The target is the Fe/B12 periplasmic-binding domain-containing protein from a Candidatus Rokubacteria bacterium.

Target sequence: MTARFTVDDLARPLALDRGARRIVSLAPACTECLIALGALDRLVGVEEHSDLPELGQVPRVGGFKHVDLDAVVALAPDLVVAASLHALTSAPALASRGVPVFVMRPHTLNDLVHGMARLAAIIGPMATPAARRASSMI

Starting minibinder sequence: MSLLELASILPSAGELESAEETLKVAKKYVKMYKEVGVSPKDVYEHHLKDAKSKDEEDREIGKYALKRAKKYLKKIEKSGKVKEFKKLFQ

This is the structural model for those sequences.
């Protein structure tokens, strides 16, 4: 097995020995990006405003200003995907507890495309053809 | 690469207490960045761009990162291990 490497949108590095298999999303936009990458079946936690039907009963870990850090850690994620508002708060707190965090901060469509490619690099191969196409956009 | 550029890649989480721990993490991060084709200079410049952004949140993030980098630089300079850190410039 080969370790996977990426940088997030804040230029912070990430390495995982395997791809991300248990992902918590802290923001609705992050959840939508993960679903678009084909990672729906890897979501083990989402924030409370992500009410898409396909999420079903995926546990909620609080809102964007009220992230329940203990609940996140209890879900045993190998990756947390967060937004820029978490950059100085929840993300450092989770990182200090040994949880890798990828912060997304797109300002343009081009930023979003490149950020999603960097995210796909760390989460690894998906079972669905849509996920493979998104991963190859790098 | 400068010591400030190296310091700029060091993490904010779980403040590193000793020069030995700081050097260990610096070695790990230099390797991780090499794997993705990003240099410590690129990281430092990213922080500078953020700190000068017209977006208030980006400015706060960039200023925090630069402040952290300056703190690490002082630790490295006071550590007596500057030559060991400079070996990472290769």
């Amino acid at each position: 097995m080969t370790a996977r490497f990426t940088v997030d949108d804040l230029a912070r590095p990430l390495a995982l020995d395997r791809g991300a298999r248990r992902i918590v999303s802290l923001a609705p936009a992050c959840t939508e990006c993960l679903i678009a990458l084909g990672a729906l079946d890897r979501l083990v936690g989402v924030e409370e405003h992500s009410d898409l039907p396909e999420l079903g009963q995926v546990p909620r870990v609080g809102g964007f200003k009220h992230v329940d850090l203990d609940a996140v850690v209890a879900l045993a994620p190998d990756l947390v995907v967060a937004a820029s508002l978490h950059a100085l708060t929840s993300a450092p707190a989770l990182a200090s507890r040994g949880v890798p965090v990828f912060v997304m901060r797109p300002h343009t469509l081009n930023d979003l495309v490149h950020g999603m490619a960097r995210l796909a690099a760390i989460i690894g191969p998906m079972a669905t053809p849509a996920a493979r196409r998104a991963s190859s956009m790098i | 690469m400068s010591l400030l550029e190296l310091a700029s890649i060091l993490p904010s989480a779980g403040e590193l207490e000793s020069a030995e721990e700081t050097l260990k993490v610096a070695k790990k991060y230099v390797k991780m960045y090499k794997e993705v084709g990003v240099s410590p200079k690129d990281v430092y410049e990213h922080h500078l761009k953020d700190a000068k952004s017209k977006d208030e949140e980006d400015r706060e993030i960039g200023k925090y990162a630069l402040k952290r980098a300056k703190k690490y630089l002082k630790k490295i300079e006071k550590s007596g291990k500057v030559k060991e850190f400079k070996k990472l410039f290769q």

All structures and binding outcomes described here were computed rather than measured.

The first variant changed V to L at position 43, and the predicted complex weakened sharply. The binder's V43, in helix 3, had only grazed target A11, and with leucine the model could not place the binder reliably. The longer side chain may have lacked room, though so slight a contact hardly explained the loss.

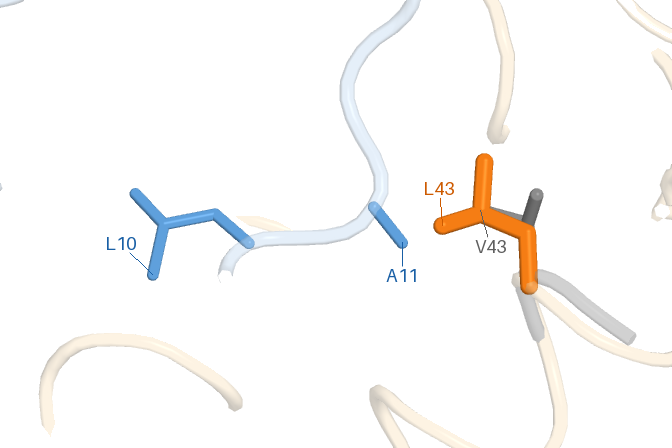
V to L at position 43 near target L10 and A11, with the old side chain gray, the new one orange and target residues blue. These views use one predicted model apiece and draw its polar contacts as dashes; the description keeps to bonds found in a majority of the models.

The next variant combined M to I at position 32, E to W at position 57 and D to S at position 58, and was predicted to bind far less tightly than the best design so far, still the starting sequence. In binder helix 2, M32 had lain against target F5, P13, L14 and A15. In helix 4, E57 had hydrogen-bonded to target S84, while D58 made a salt bridge to R105 and a hydrogen bond to H107. No dependable complex emerged, and no single mutation could be blamed.

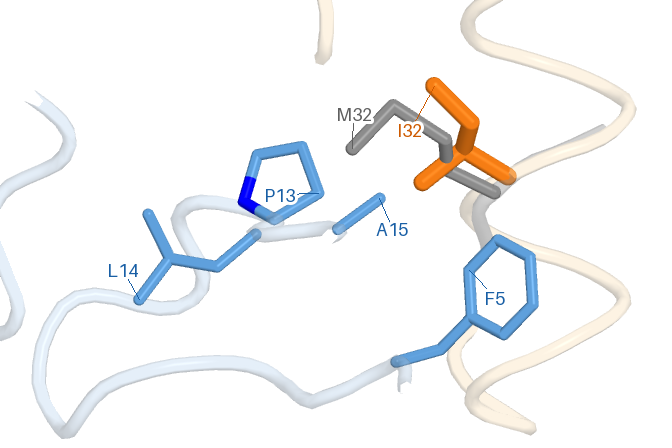
M to I at position 32, overlaid on the earlier pose, with target F5, P13, L14 and A15.

With Y to T at position 29, modelled binding fell steeply. The binder's Y29, in helix 2, had rested against target P13, and the variant had no well-defined position on the target. Aromatic rings stack well on proline, and threonine was probably too short to cover it.

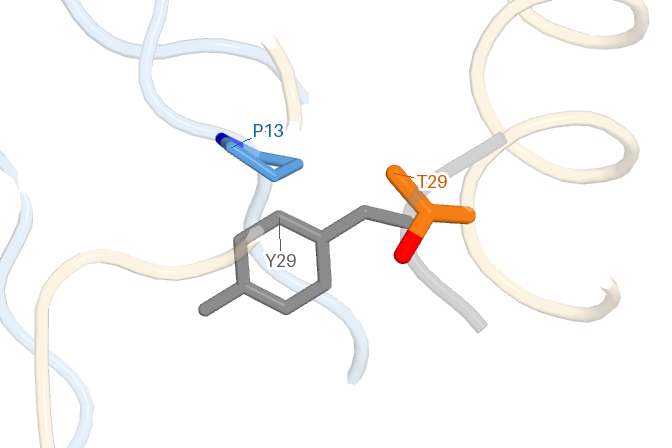
Y to T at position 29, beside target P13.

Changing V to N at position 36 gave a much worse predicted binder. V36, also in binder helix 2, had nestled against target F5 and T6, and the arrangement became uncertain without it. A polar amide was presumably a poor substitute for a compact hydrocarbon beside the phenylalanine ring.

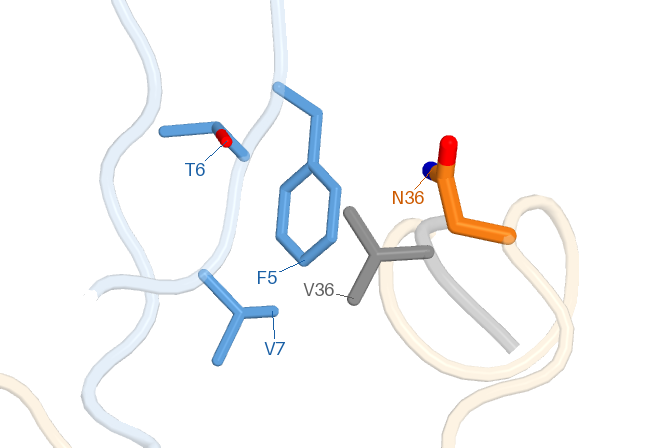
V to N at position 36, with target F5, T6 and V7.

A variant carrying M to F at position 32, Y to F at position 33 and H to R at position 46 lost a great deal of predicted strength against the best design so far. The binder's Y33 had touched target V7 and P13 and hydrogen-bonded to the backbone of A11, while H46, in helix 3, had bonded to the backbone of D9 and touched L10 and A11. Phenylalanine lacks tyrosine's hydroxyl, and arginine is long and charged, but with M32 also replaced and no reliable model, the causes could not be separated.

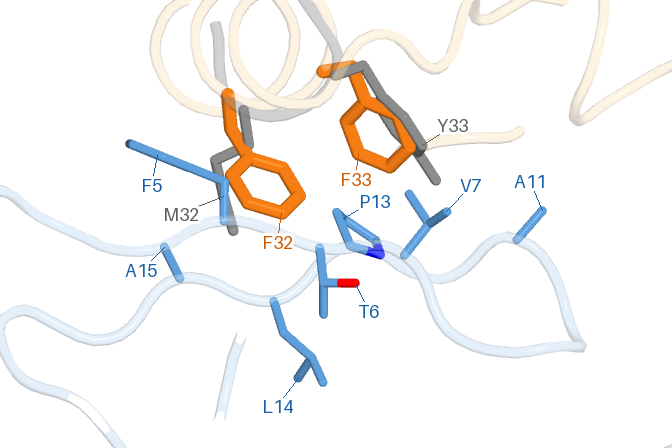
M to F at position 32 and Y to F at position 33, overlaid on the earlier pose, with target F5, V7, A11 and P13 among the residues drawn.

After D to Y at position 58 alone, the computed complex was far weaker. The binder's aspartate had engaged target R105 and H107, and the tyrosine variant found no convincing placement. Like the earlier serine, tyrosine removed the negative charge, suggesting that the salt bridge to R105 helped anchor helix 4.

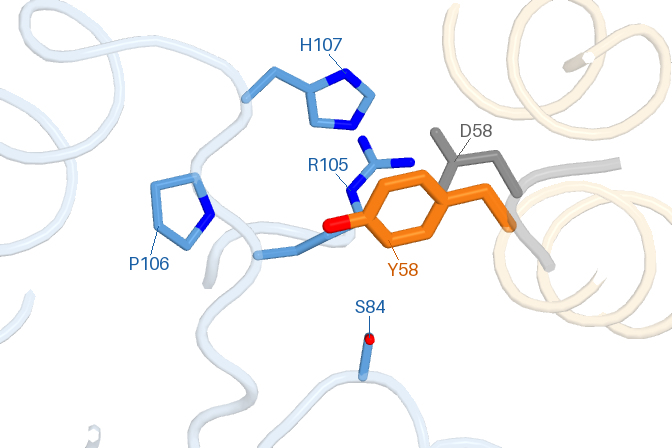
D to Y at position 58, with target S84, R105, P106 and H107.

The variant with V to G at position 36 was expected to bind much less tightly than the best design so far, and its docking was uncertain. Glycine left no side chain to meet target F5 and T6, and its flexibility may also have loosened binder helix 2.

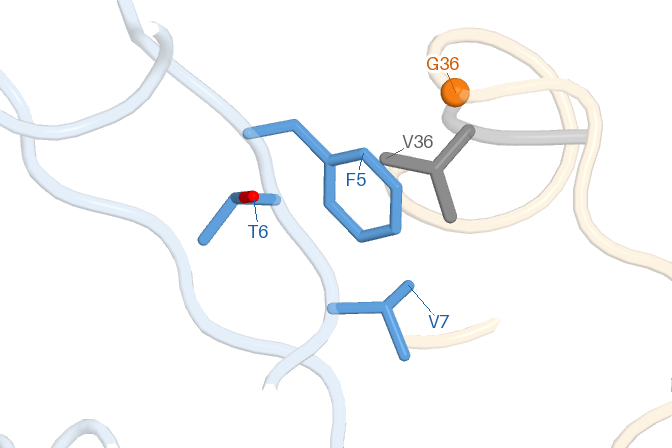
V to G at position 36, with target F5, T6 and V7.

E to F at position 60 sent predicted binding sharply down. The binder's E60, in helix 4, had just brushed target L88. Although a ring beside a leucine is chemically reasonable, the variant did not settle into a reliable complex, and that marginal contact did not explain why.

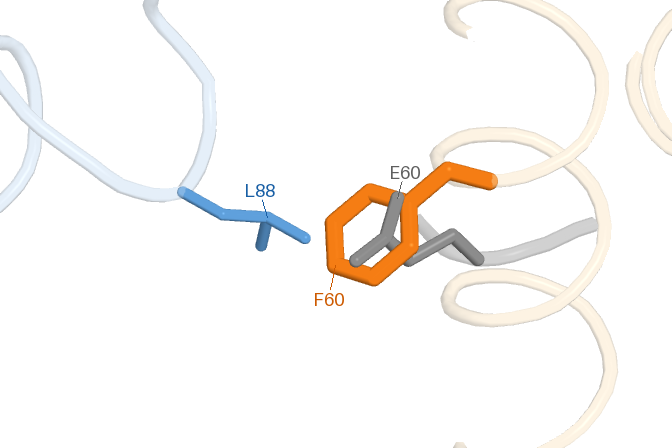
E to F at position 60, near target L88.

With V to D at position 36, the design was predicted to bind far worse, and the model could not say where it sat. Aspartate would put a charge where the binder's valine had met target F5 and T6. Shielding a carboxylate from water is costly, and aspartate also favors helices poorly.

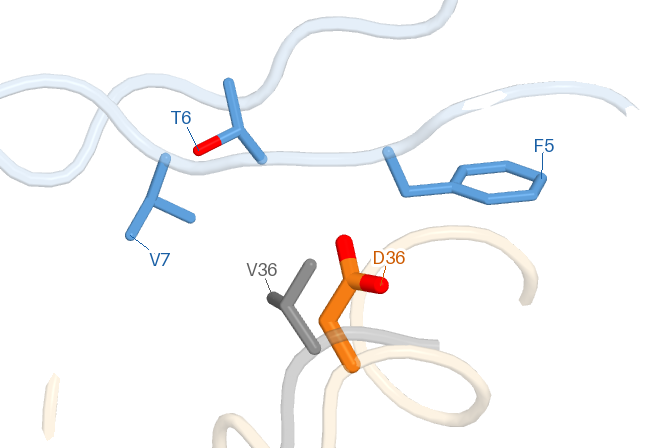
V to D at position 36, overlaid on the earlier pose, with target F5, T6 and V7.

Made on its own, M to F at position 32 cost the modelled interaction much of its strength and left no trustworthy structure. The binder's flexible methionine had fitted among target F5, P13, L14 and A15, which a rigid ring probably could not do. This mutation was therefore enough to account for the earlier loss in combination, leaving its partners at positions 33 and 46 unjudged.

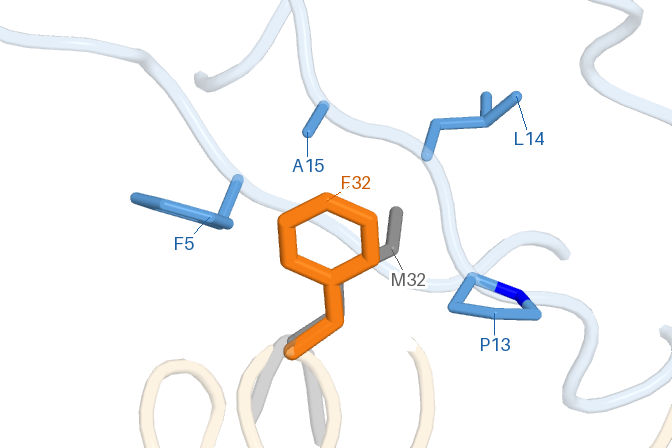
M to F at position 32, overlaid on the earlier pose, with target F5, P13, L14 and A15.

E to L at position 35 greatly weakened the predicted complex. The binder's E35, in helix 2, had leaned on target F5, and the leucine variant had no clear binding mode. That contact did not explain the result, since leucine usually suits an aromatic neighbor.

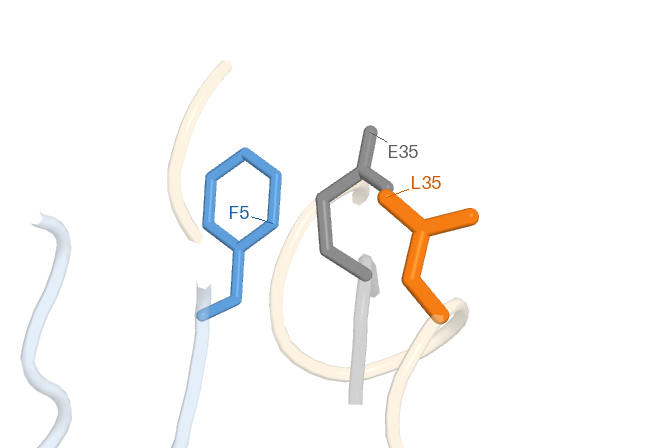
E to L at position 35, beside target F5.

The variant with A to V at position 13, M to K at position 32 and E to Q at position 57 was predicted to bind less tightly than the best design so far. The binder's loop residue A13 had touched target P92, whereas V13 only skimmed A95. K32 kept target F5 but lost P13, L14 and A15, and Q57 retained the hydrogen bond to S84 with less packing. Binder Y29 and Y33 picked up F5, while E35 lost it and V36 lost T6. Lysine may have been flexible enough to fit yet too polar to replace methionine, though its effect was not isolated.

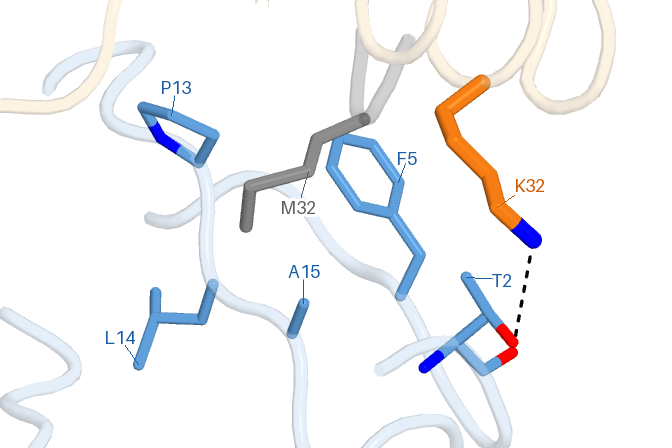
M to K at position 32, with target T2, F5, P13, L14 and A15.

After V to F at position 36, computed binding dropped a long way, with no dependable placement. Phenylalanine kept the binder position hydrophobic but was probably too bulky against target F5 and T6. Together with asparagine, glycine and aspartate, it suggested that both valine's size and its nonpolar character mattered.

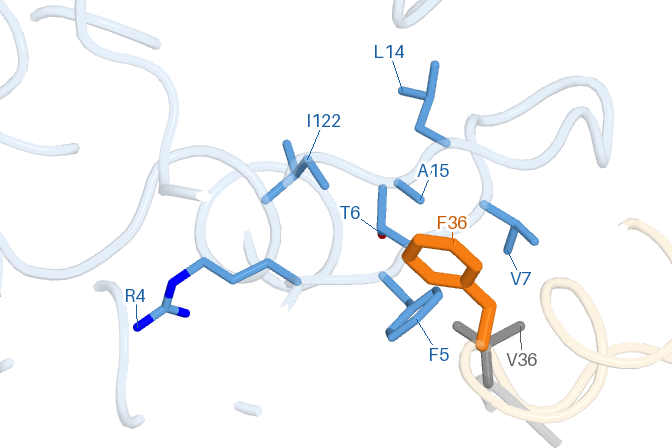
V to F at position 36, overlaid on the earlier pose, with target F5, T6, V7, L14 and I122 among the residues drawn.

Changing I to M at position 61 made a far poorer predicted binder. From binder helix 4, I61 had contacted target L10, A87 and L88, bridging separate stretches of the target chain. The variant could not be docked with confidence, perhaps because slender methionine filled that space less well than branched isoleucine.

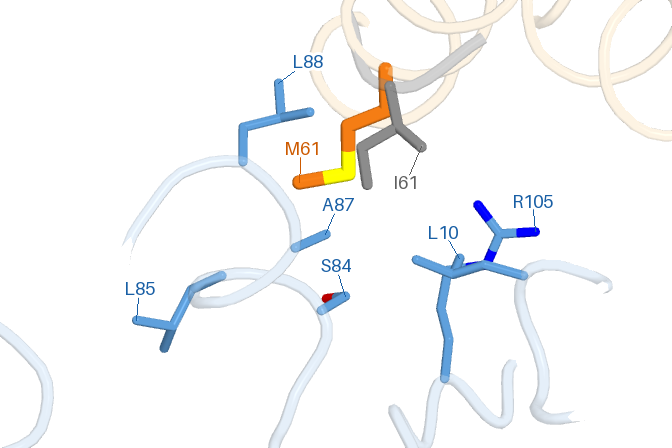
I to M at position 61, overlaid on the earlier pose, with target L10, A87 and L88 among the residues drawn.

With E to D at position 15, the predicted interaction gained greatly in strength, and this variant became the best design so far. Neither residue, in the binder loop before helix 2, made a steady contact with the target, so the contacts offered no explanation. The shorter side chain may have steadied the loop, but that was conjecture.

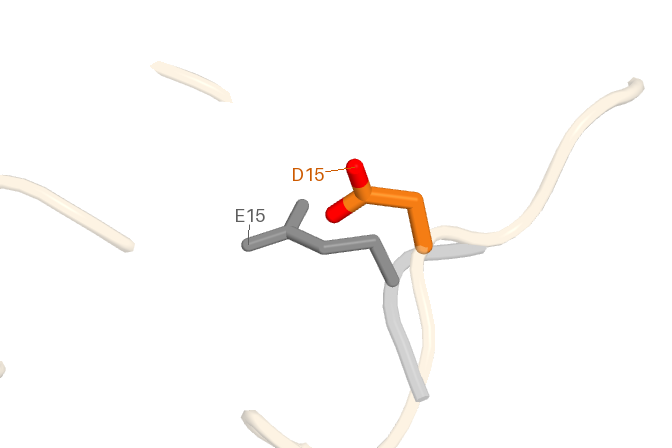
E to D at position 15, with no target residue close enough to draw.

Adding P to W at position 11 to the D15 design strengthened the modelled complex, and the mutation was carried forward. The proline, in binder helix 1, had made no lasting target contact. Tryptophan lay against target L10 and R12, and binder V43 now settled against A11. The broad indole ring suits both a leucine and the long arm of an arginine, so the added contact surface was a likely source of the gain.

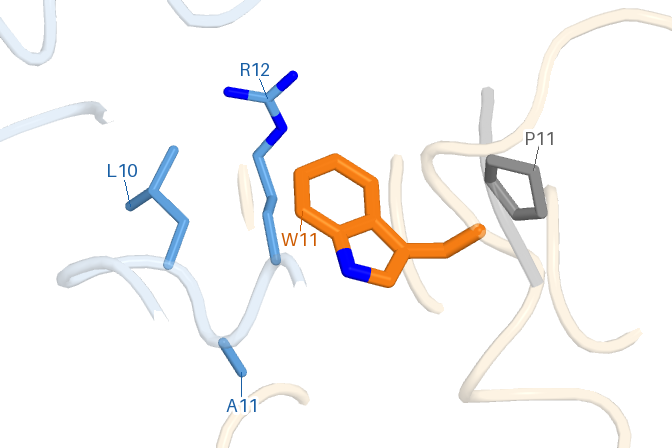
P to W at position 11, with the old binder overlaid on the new pose, beside target L10, A11 and R12.

The variant with D to N at position 50 was predicted to bind less tightly than the best design so far and was dropped. D50, in binder helix 3, had formed a salt bridge with target R105, whereas asparagine held no steady contact. Binder D55 and E57 formed salt bridges to R105 instead, E57 also bonded to the backbone of target L85, and D58 lost its packing against R105. The substitute pairings apparently did not make up for the charge at position 50.

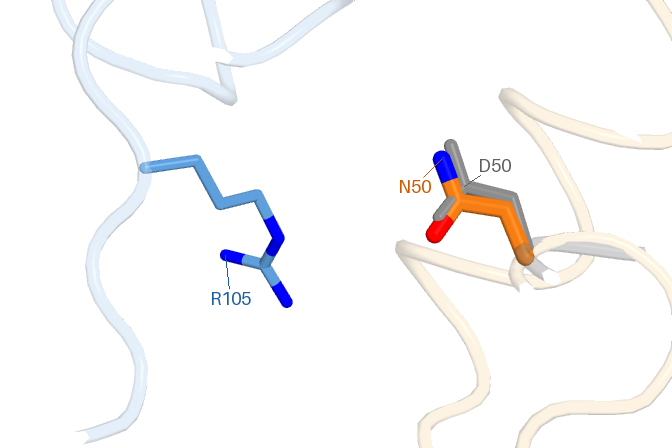
D to N at position 50, beside target R105.

T to V at position 22 left computed binding about level with the best design so far and was not adopted. These residues are similar in shape, and neither made steady contact with the target from this part of binder helix 2.

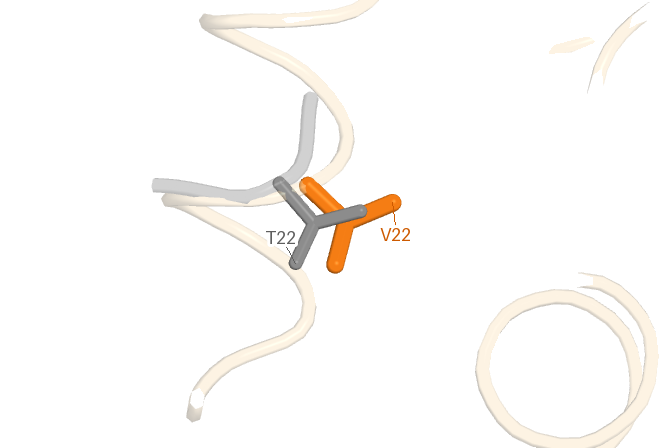
T to V at position 22, with no target residue close enough to draw.

Combining T to V at position 22, H to L at position 46 and L to E at position 48 gave a better predicted binder, and all three mutations were kept. In binder helix 3, L46 retained the contact with target L10 but gave up histidine's hydrogen bond to the D9 backbone and its contact with A11. Neighboring binder H47 gained a hydrogen bond to the backbone of L10. Positions 22 and 48 had no steady target contacts before or after. Leucine against leucine was a plausible benefit, and V22 had done little alone, but the gain could only be assigned to the combination.

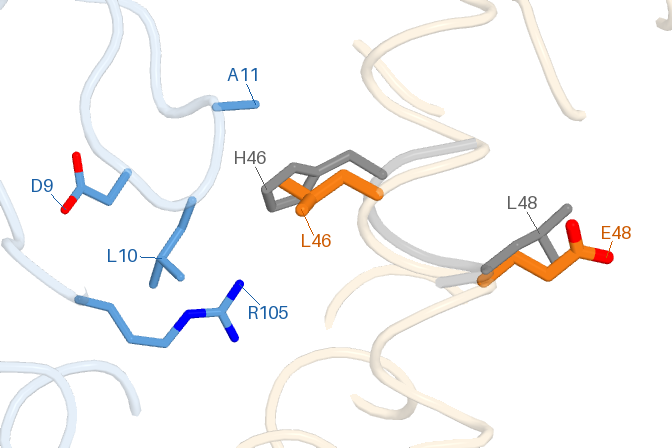
H to L at position 46 and L to E at position 48, with target D9, L10, A11 and R105.

That variant was the best overall, with a confidently modelled interface and far better predicted binding than the start. It carried W11, D15, V22, L46 and E48. In its structure, binder W11 also hydrogen-bonded to the backbone of target L10 and A11, and binder S12 touched R12.

Final sequence: MSLLELASILWSAGDLESAEEVLKVAKKYVKMYKEVGVSPKDVYELHEKDAKSKDEEDREIGKYALKRAKKYLKKIEKSGKVKEFKKLFQ

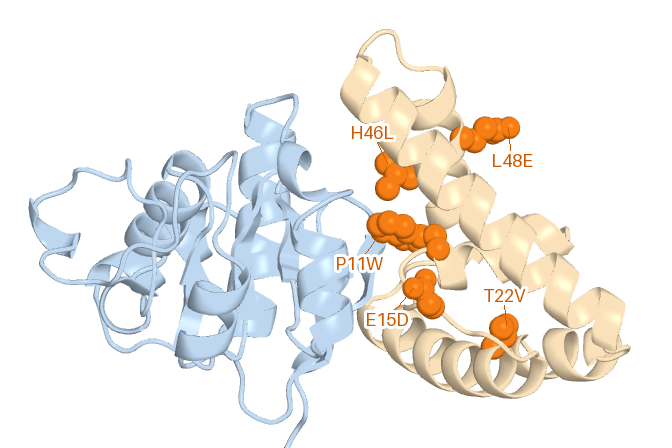
The whole final complex, with the target pale blue, the binder pale orange and the side chains that differ from the start as orange spheres.

Taken together, the predictions favored closely fitted, mostly nonpolar side chains along the target's F5 to A15 stretch. These were an aromatic Y29 on target P13, a flexible M32 among F5, P13, L14 and A15, and a compact V36 against F5, T6 and V7, with Y33 bonding to the A11 backbone. Around target L10 they favored the large W11 and the branched I61, which also reached A87 and L88, along with L46 as part of its combination. At target R105 they favored negative charge from both D50 and D58, with E57 bonding to S84 nearby. They also preferred D15, for reasons the contacts did not reveal.

The predictions argued against removing the charge at binder positions 50 or 58, shrinking Y29, putting a rigid ring at 32, or making 36 polar, bulky or bare. Hydrophobicity alone was no guide, since leucine at 35 or 43, phenylalanine at 60 and methionine at 61 all brought large predicted losses.